Scientist: How does a nanobody grip a surface that mixes acidic side chains, exposed backbone and hydrophobic patches? That is the problem posed by this DUF3870 domain-containing protein from Sporomusaceae.

Target: MDRTFQEHMVLFSGYAKLPIGITANEIYKVVGIVVLVNVNTGEIVEADCTLATKLARRHIADALTGYNLNQGMEDLVHLIDRIYQGGAKKSLITTIRIIYDKYRNYREENHMHSSG

Starting nanobody: QVQLQESGGGLVQAGGSLRLSCAASGSGFRILSMGWYRQAPGKEREQVAGIKPFGITNYADSVKGRFTISRDNDTVYLQMNSLKPEDTAVYYCAAIARPKDGFSPARLYWGQGTQVTVSS

Structure prediction before any mutation:
Amino acid sequence: MDRTFQEHMVLFSGYAKLPIGITANEIYKVVGIVVLVNVNTGEIVEADCTLATKLARRHIADALTGYNLNQGMEDLVHLIDRIYQGGAKKSLITTIRIIYDKYRNYREENHMHSSG
Amino acid sequence: QVQLQESGGGLVQAGGSLRLSCAASGSGFRILSMGWYRQAPGKEREQVAGIKPFGITNYADSVKGRFTISRDNDTVYLQMNSLKPEDTAVYYCAAIARPKDGFSPARLYWGQGTQVTVSS
Repeated sequence: MDRTFQEHMVLFSGYAKLPIGITANEIYKVVGIVVLVNVNTGEIVEADCTLATKLARRHIADALTGYNLNQGMEDLVHLIDRIYQGGAKKSLITTIRIIYDKYRNYREENHMHSSG
Repeated sequence: QVQLQESGGGLVQAGGSLRLSCAASGSGFRILSMGWYRQAPGKEREQVAGIKPFGITNYADSVKGRFTISRDNDTVYLQMNSLKPEDTAVYYCAAIARPKDGFSPARLYWGQGTQVTVSS
């Protein structure tokens, strides 16, 4: 990746709990997503997550990669809801909302001049 | 690897229309996203429109309602209507693709670019 493009690349992350116990011994797995975003365009250029298998990580990463956060998160949430039918679905969607909120806050805080 | 070939650029009067096409070729990769970027002299390259599977599309605010992205197999199109002088730029086809080997990360691939010039 060209160094000029790296000046606009910002990493956003989010984590959500995935409870695997109940009551007295509540134990969480943590489900995380990390996205590298070109903040001038809003495009996710790279993504990863903490799902246990390479197949699941790749499947989720492929869904995230190329998505433009400037269109909102609803199409992305709908896509994840469709393509991932595992126990981490709600945690993944929660994590996506966290990432989206961080991205929006970043744009507002930096008064991205193209939004004017 | 992935190779992208654009066509359809040119000179057009303000208010006119152009249709850009981009054919992706190569084997052993999975295309995750295709789209169009543009770069005017002295400006940074910006995403104009993108398209992902399952009907997911996005547009820069400056082109919403005027530009339409569509895809047929490995060819992506950008229909540009109501063109303005501010749309003058080199337009680049782009694709994010991952090798099917299961190990290599996705990469961003670019076409050579096609000039669009909108005269007032």

Colleague: It has to make up for the water it displaces from polar groups while fitting the nonpolar ones. Every structure and outcome here is computed, and none is measured. Numbering runs sequentially along each chain, without an antibody scheme.

Scientist: The binder's S33, in CDR1, only grazes target E43, T65 and G66. What does S to D at position 33 do?

Colleague: Predicted binding is much weaker, and no reliable pose emerges. A carboxylate may be unwelcome so near the target's E43.

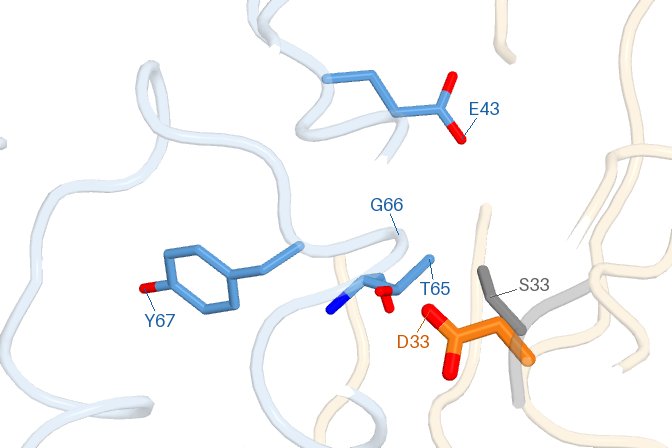
S to D at position 33 is shown near E43, T65 and G66, with the old side chain gray, the new one orange and target residues blue. Here and below, any dashes link polar atoms that lie close in one sampled model; some don't hold up in repeat predictions, and the text doesn't count them.

Scientist: What about S to R at position 33, with G to L at position 102? That CDR3 glycine brushes target K54 and R58.

Colleague: The pair is expected to reduce affinity sharply, again without a dependable pose. Either mutation could be responsible, though position 33 may have little room for anything larger than serine.

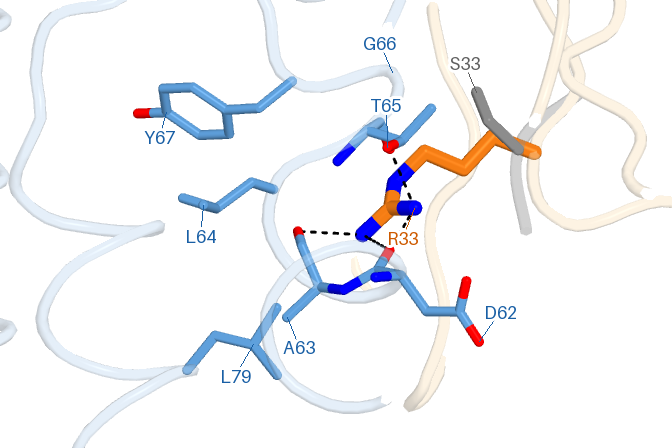
S to R at position 33 is shown with target residues D62 through Y67 and L79.

Scientist: In CDR3, R98 forms a salt bridge with target D62 and lies against target R58, despite their like charges. Suppose we take R to Q at position 98?

Colleague: Predicted binding becomes far weaker, and the placement is uncertain. Losing the salt bridge probably outweighs any relief from repulsion.

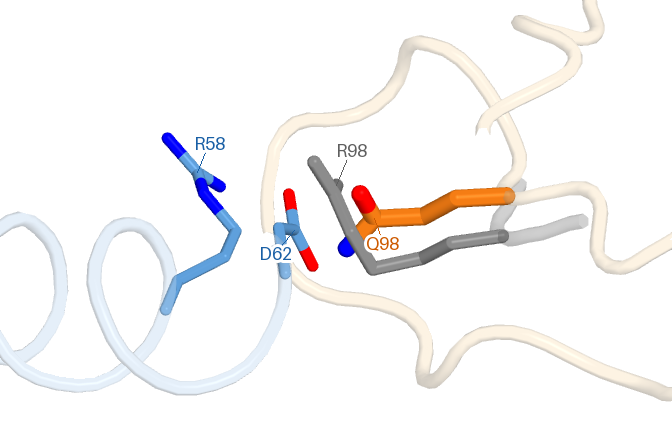
R to Q at position 98, overlaid on the parent's pose, is shown with target R58 and D62.

Scientist: The binder's I56, in CDR2, rests on target Y67 and L79. How does I to D at position 56 fare?

Colleague: It is expected to reduce affinity greatly, and no convincing complex forms. Burying a charge against that hydrophobic patch is likely costly.

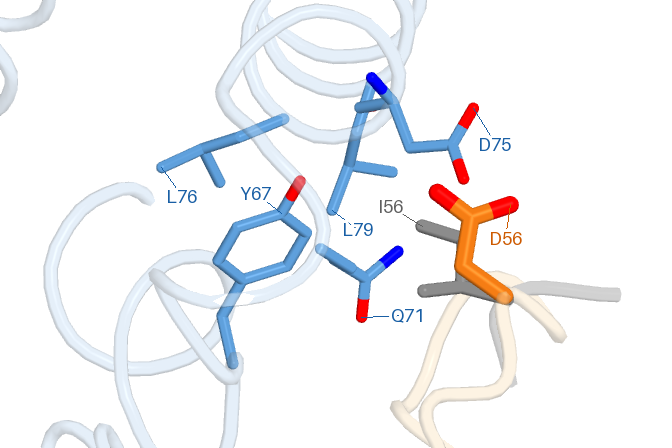
I to D at position 56, overlaid on the parent's pose, is shown with target Y67, D75 and L79.

Scientist: Back at the arginine touching target R58 and D62, what about R to F at position 98?

Colleague: Much weaker predicted binding, with no trustworthy pose. A ring could stack against R58, but like glutamine it offers D62 no positive charge, which seems to be what matters.

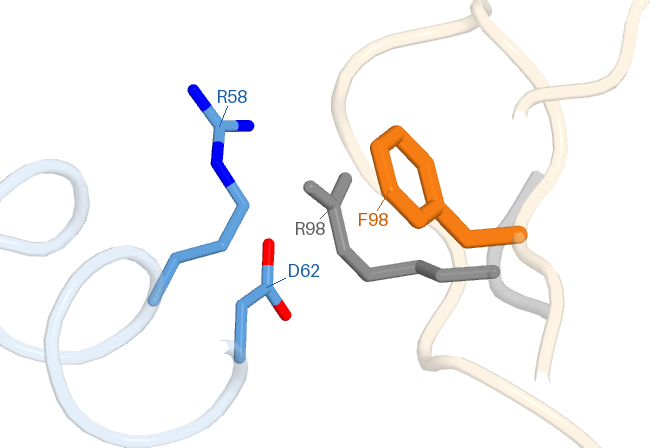
R to F at position 98, overlaid on the parent's pose, is shown with target R58 and D62.

Scientist: And G to S at position 102, where the glycine skims target K54 and R58?

Colleague: Predicted binding is stronger, so this variant becomes the parent sequence. Serine hardly touches R58, but the binder's neighboring F103 now packs against target K54. Serine may steady the loop by being less flexible than glycine.

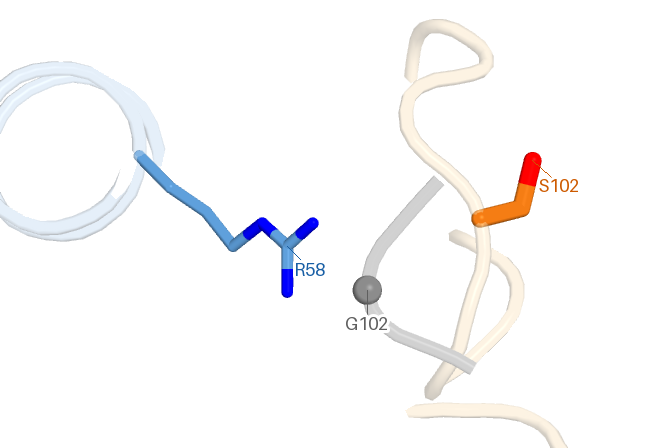
G to S at position 102 is shown beside target R58.

Scientist: Next come L to F at position 32 and K to M at position 52. In CDR1, L32 lies on target D62 and T65. In CDR2, K52 hydrogen-bonds to the backbone of target D62, A63 and T65 and leans on G66 and Y67.

Colleague: Together they are expected to reduce affinity substantially. F32 keeps leucine's contacts and M52 still meets G66 and Y67, but the backbone bonds vanish, and binder I56 leaves Y67. I suspect the missing lysine amine, though the pair cannot establish that.

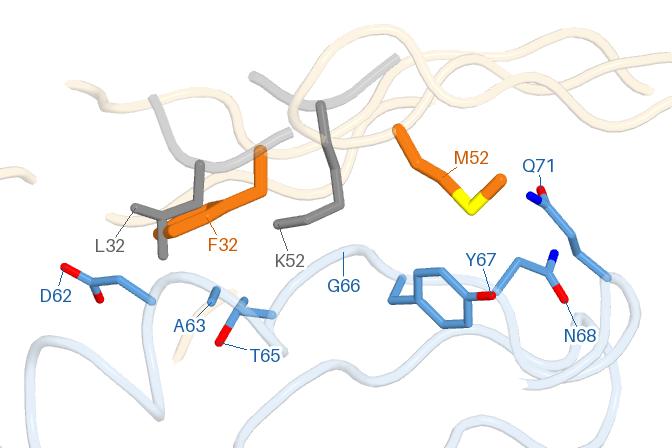
K to M at position 52 and L to F at position 32 are shown with target D62, A63 and T65 through N68.

Scientist: The binder's L108, in CDR3, has no lasting contact. What happens with L to Y at position 108?

Colleague: That is expected to enhance affinity, and it joins the parent sequence. Tyrosine packs against target F5, E43 and V45 and hydrogen-bonds to E43. Framework residues Y37 and R45 gain contacts too, while binder I96 loses target T65. A ring with a hydroxyl seems well suited to this partly polar surface.

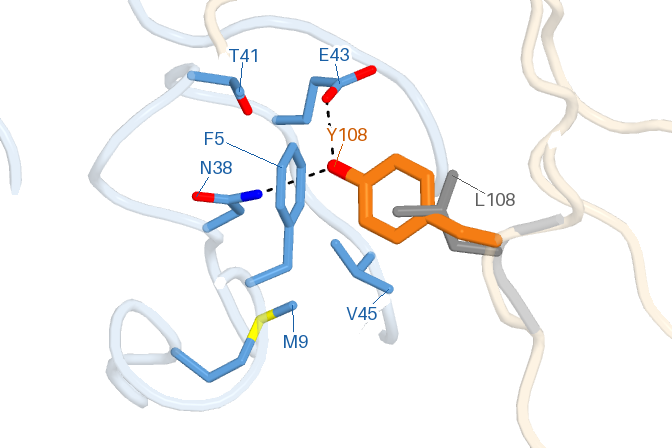
L to Y at position 108 is shown with target F5, M9, N38, E43 and V45.

Scientist: Nearby, binder A106 lightly touches target V45 and T65. What of A to P at position 106?

Colleague: Predicted binding is about the same, so alanine stays. Proline settles against T65, but contacts lost elsewhere may offset that.

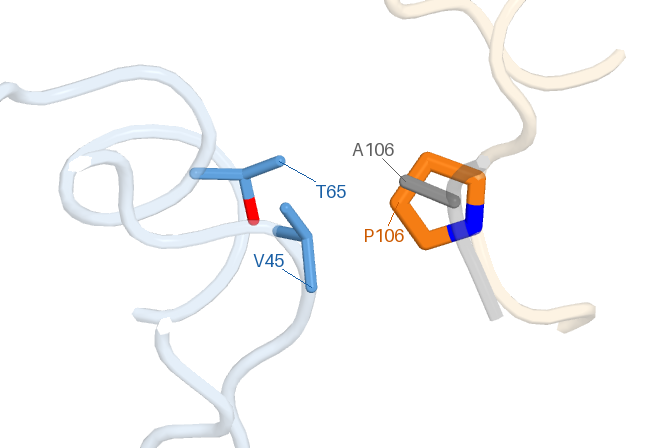
A to P at position 106 is shown with target V45 and T65.

Scientist: How about L to N at position 32, replacing the leucine on target D62 and T65?

Colleague: Little change in affinity is expected, and leucine remains. Asparagine keeps T65 and hydrogen-bonds to the side chain and backbone of D62, while binder K52 loses its bond to that backbone. It may be an even trade.

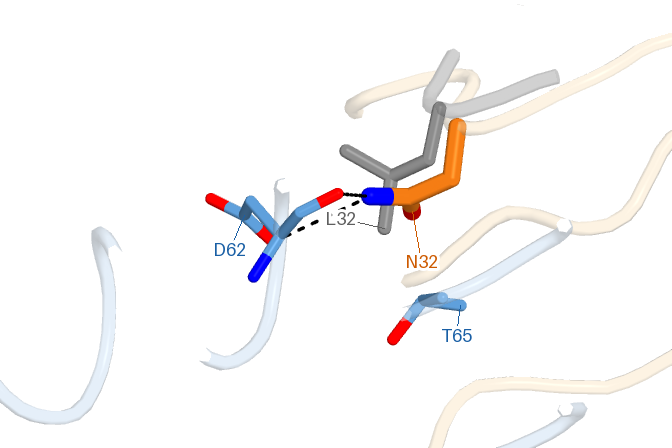
L to N at position 32 is shown with target D62 and T65.

Scientist: And L to T at position 32, against the same two residues?

Colleague: Here predicted binding is far weaker. Threonine retains T65 but misses D62, and binder R45 and Q47 lose contacts. Its short, branched side chain may lack the reach of leucine or asparagine.

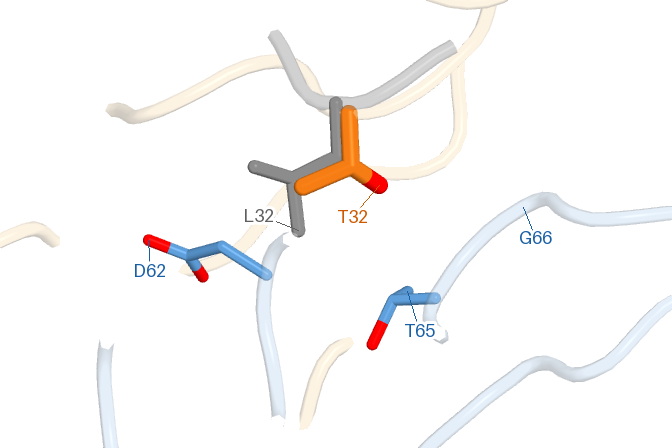
L to T at position 32 is shown with target D62, T65 and G66.

Scientist: What does L to F at position 32 do by itself there?

Colleague: It leaves predicted binding essentially unchanged, and the parent sequence stands. Phenylalanine covers both D62 and T65, so reach appears to matter more than polarity. This also points to the methionine as the problem in the earlier pair, although the parent differed then.

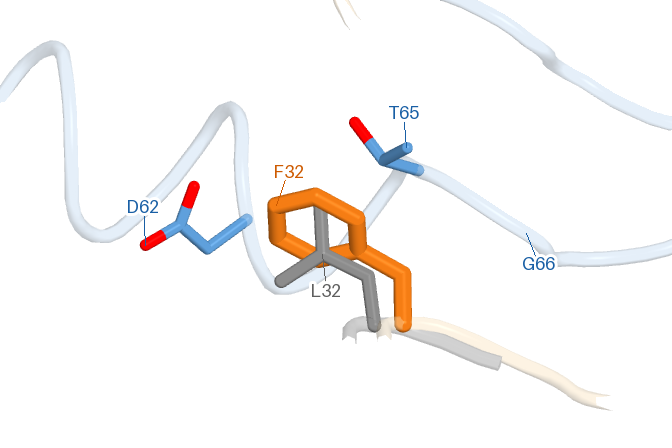
L to F at position 32 is shown with target D62, T65 and G66.

Scientist: Then K to D at position 52, replacing the lysine bonded to the target's backbone?

Colleague: Predicted binding turns much weaker. Aspartate makes none of those bonds and scarcely reaches target G66 and Y67. Like methionine, it cannot donate hydrogen bonds to backbone carbonyls, the likely common cause.

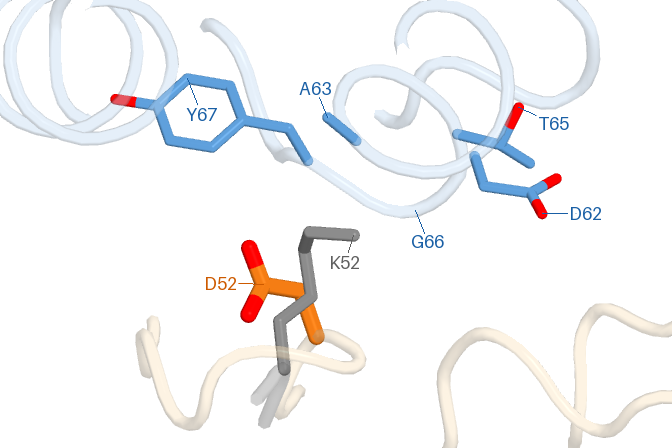
K to D at position 52 is shown with target D62, A63, T65, G66 and Y67.

Scientist: Neither P53 nor T57, in CDR2, holds a steady contact in the current parent. What about P to D at position 53 with T to A at position 57?

Colleague: Predicted binding is stronger, and both are carried forward. Neither new residue engages the target, although binder K100 gains a backbone hydrogen bond to target R58. The contacts don't readily explain the gain, and neither mutation can be credited alone.

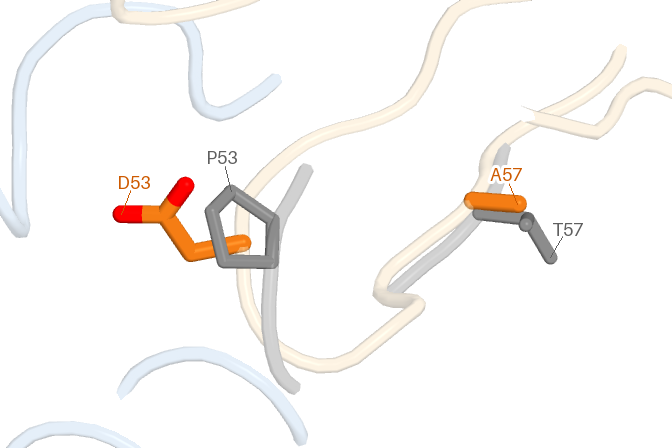
T to A at position 57 and P to D at position 53 are shown with no target residue close enough to draw.

Scientist: The binder's S104, in CDR3, also lacks a steady contact. And S to T at position 104?

Colleague: Expected affinity holds level, so serine is kept. Threonine finds no partner either, presumably leaving its extra methyl in solvent.

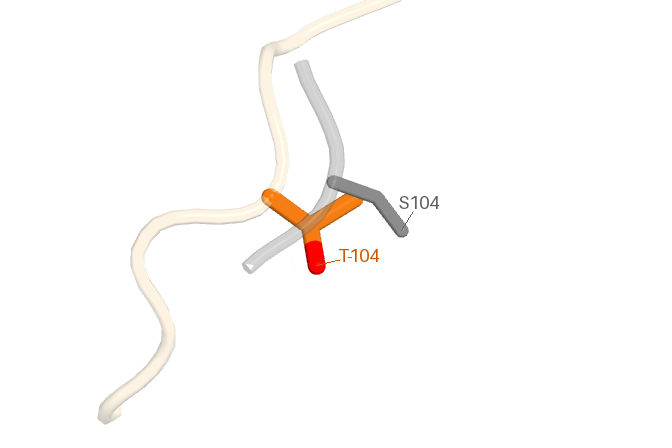
S to T at position 104 is shown with no target residue close enough to draw.

Scientist: What about A to V at position 106, where alanine now grazes target V45, E46 and T65?

Colleague: It is expected to reduce affinity markedly. Valine packs on T65, but binder S33, Y37 and R45 lose their packing on target G66, E43 and F5, respectively. Since proline is tolerated, valine's branching may be what disturbs the fit.

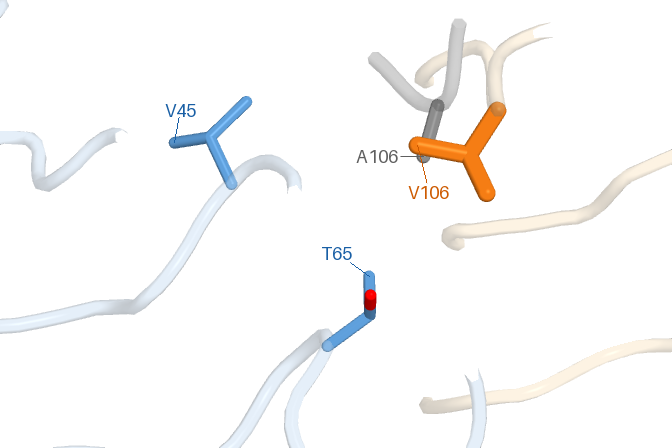
A to V at position 106 is shown with target V45 and T65.

Scientist: Which design comes out best overall?

Colleague: The one carrying D53, A57, S102 and Y108. Its predicted binding is far stronger than the starting nanobody's, with a confidently modelled interface.

Final nanobody: QVQLQESGGGLVQAGGSLRLSCAASGSGFRILSMGWYRQAPGKEREQVAGIKDFGIANYADSVKGRFTISRDNDTVYLQMNSLKPEDTAVYYCAAIARPKDSFSPARYYWGQGTQVTVSS

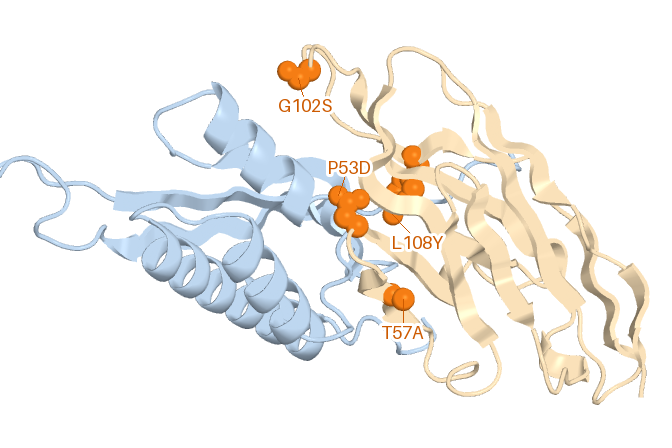
The final complex shows the target in pale blue, the binder in pale orange and the mutated side chains as orange spheres.

Scientist: So what does this target want from a binder?

Colleague: The predictions favor lysine at position 52 for the backbone of target D62, A63 and T65, and arginine at 98 for the carboxylate of D62. They favor hydrophobic binder residues, I56 and the unvaried F54, over the patch formed by target Y67, L79 and I83, and tyrosine at 108 against target M9, N38, E43 and V45. Position 32 can be polar or nonpolar provided it reaches D62, and serine suits 33 and 102. They argue against removing either key positive charge, placing aspartate at 33 or 56, and putting threonine at 32 or valine at 106.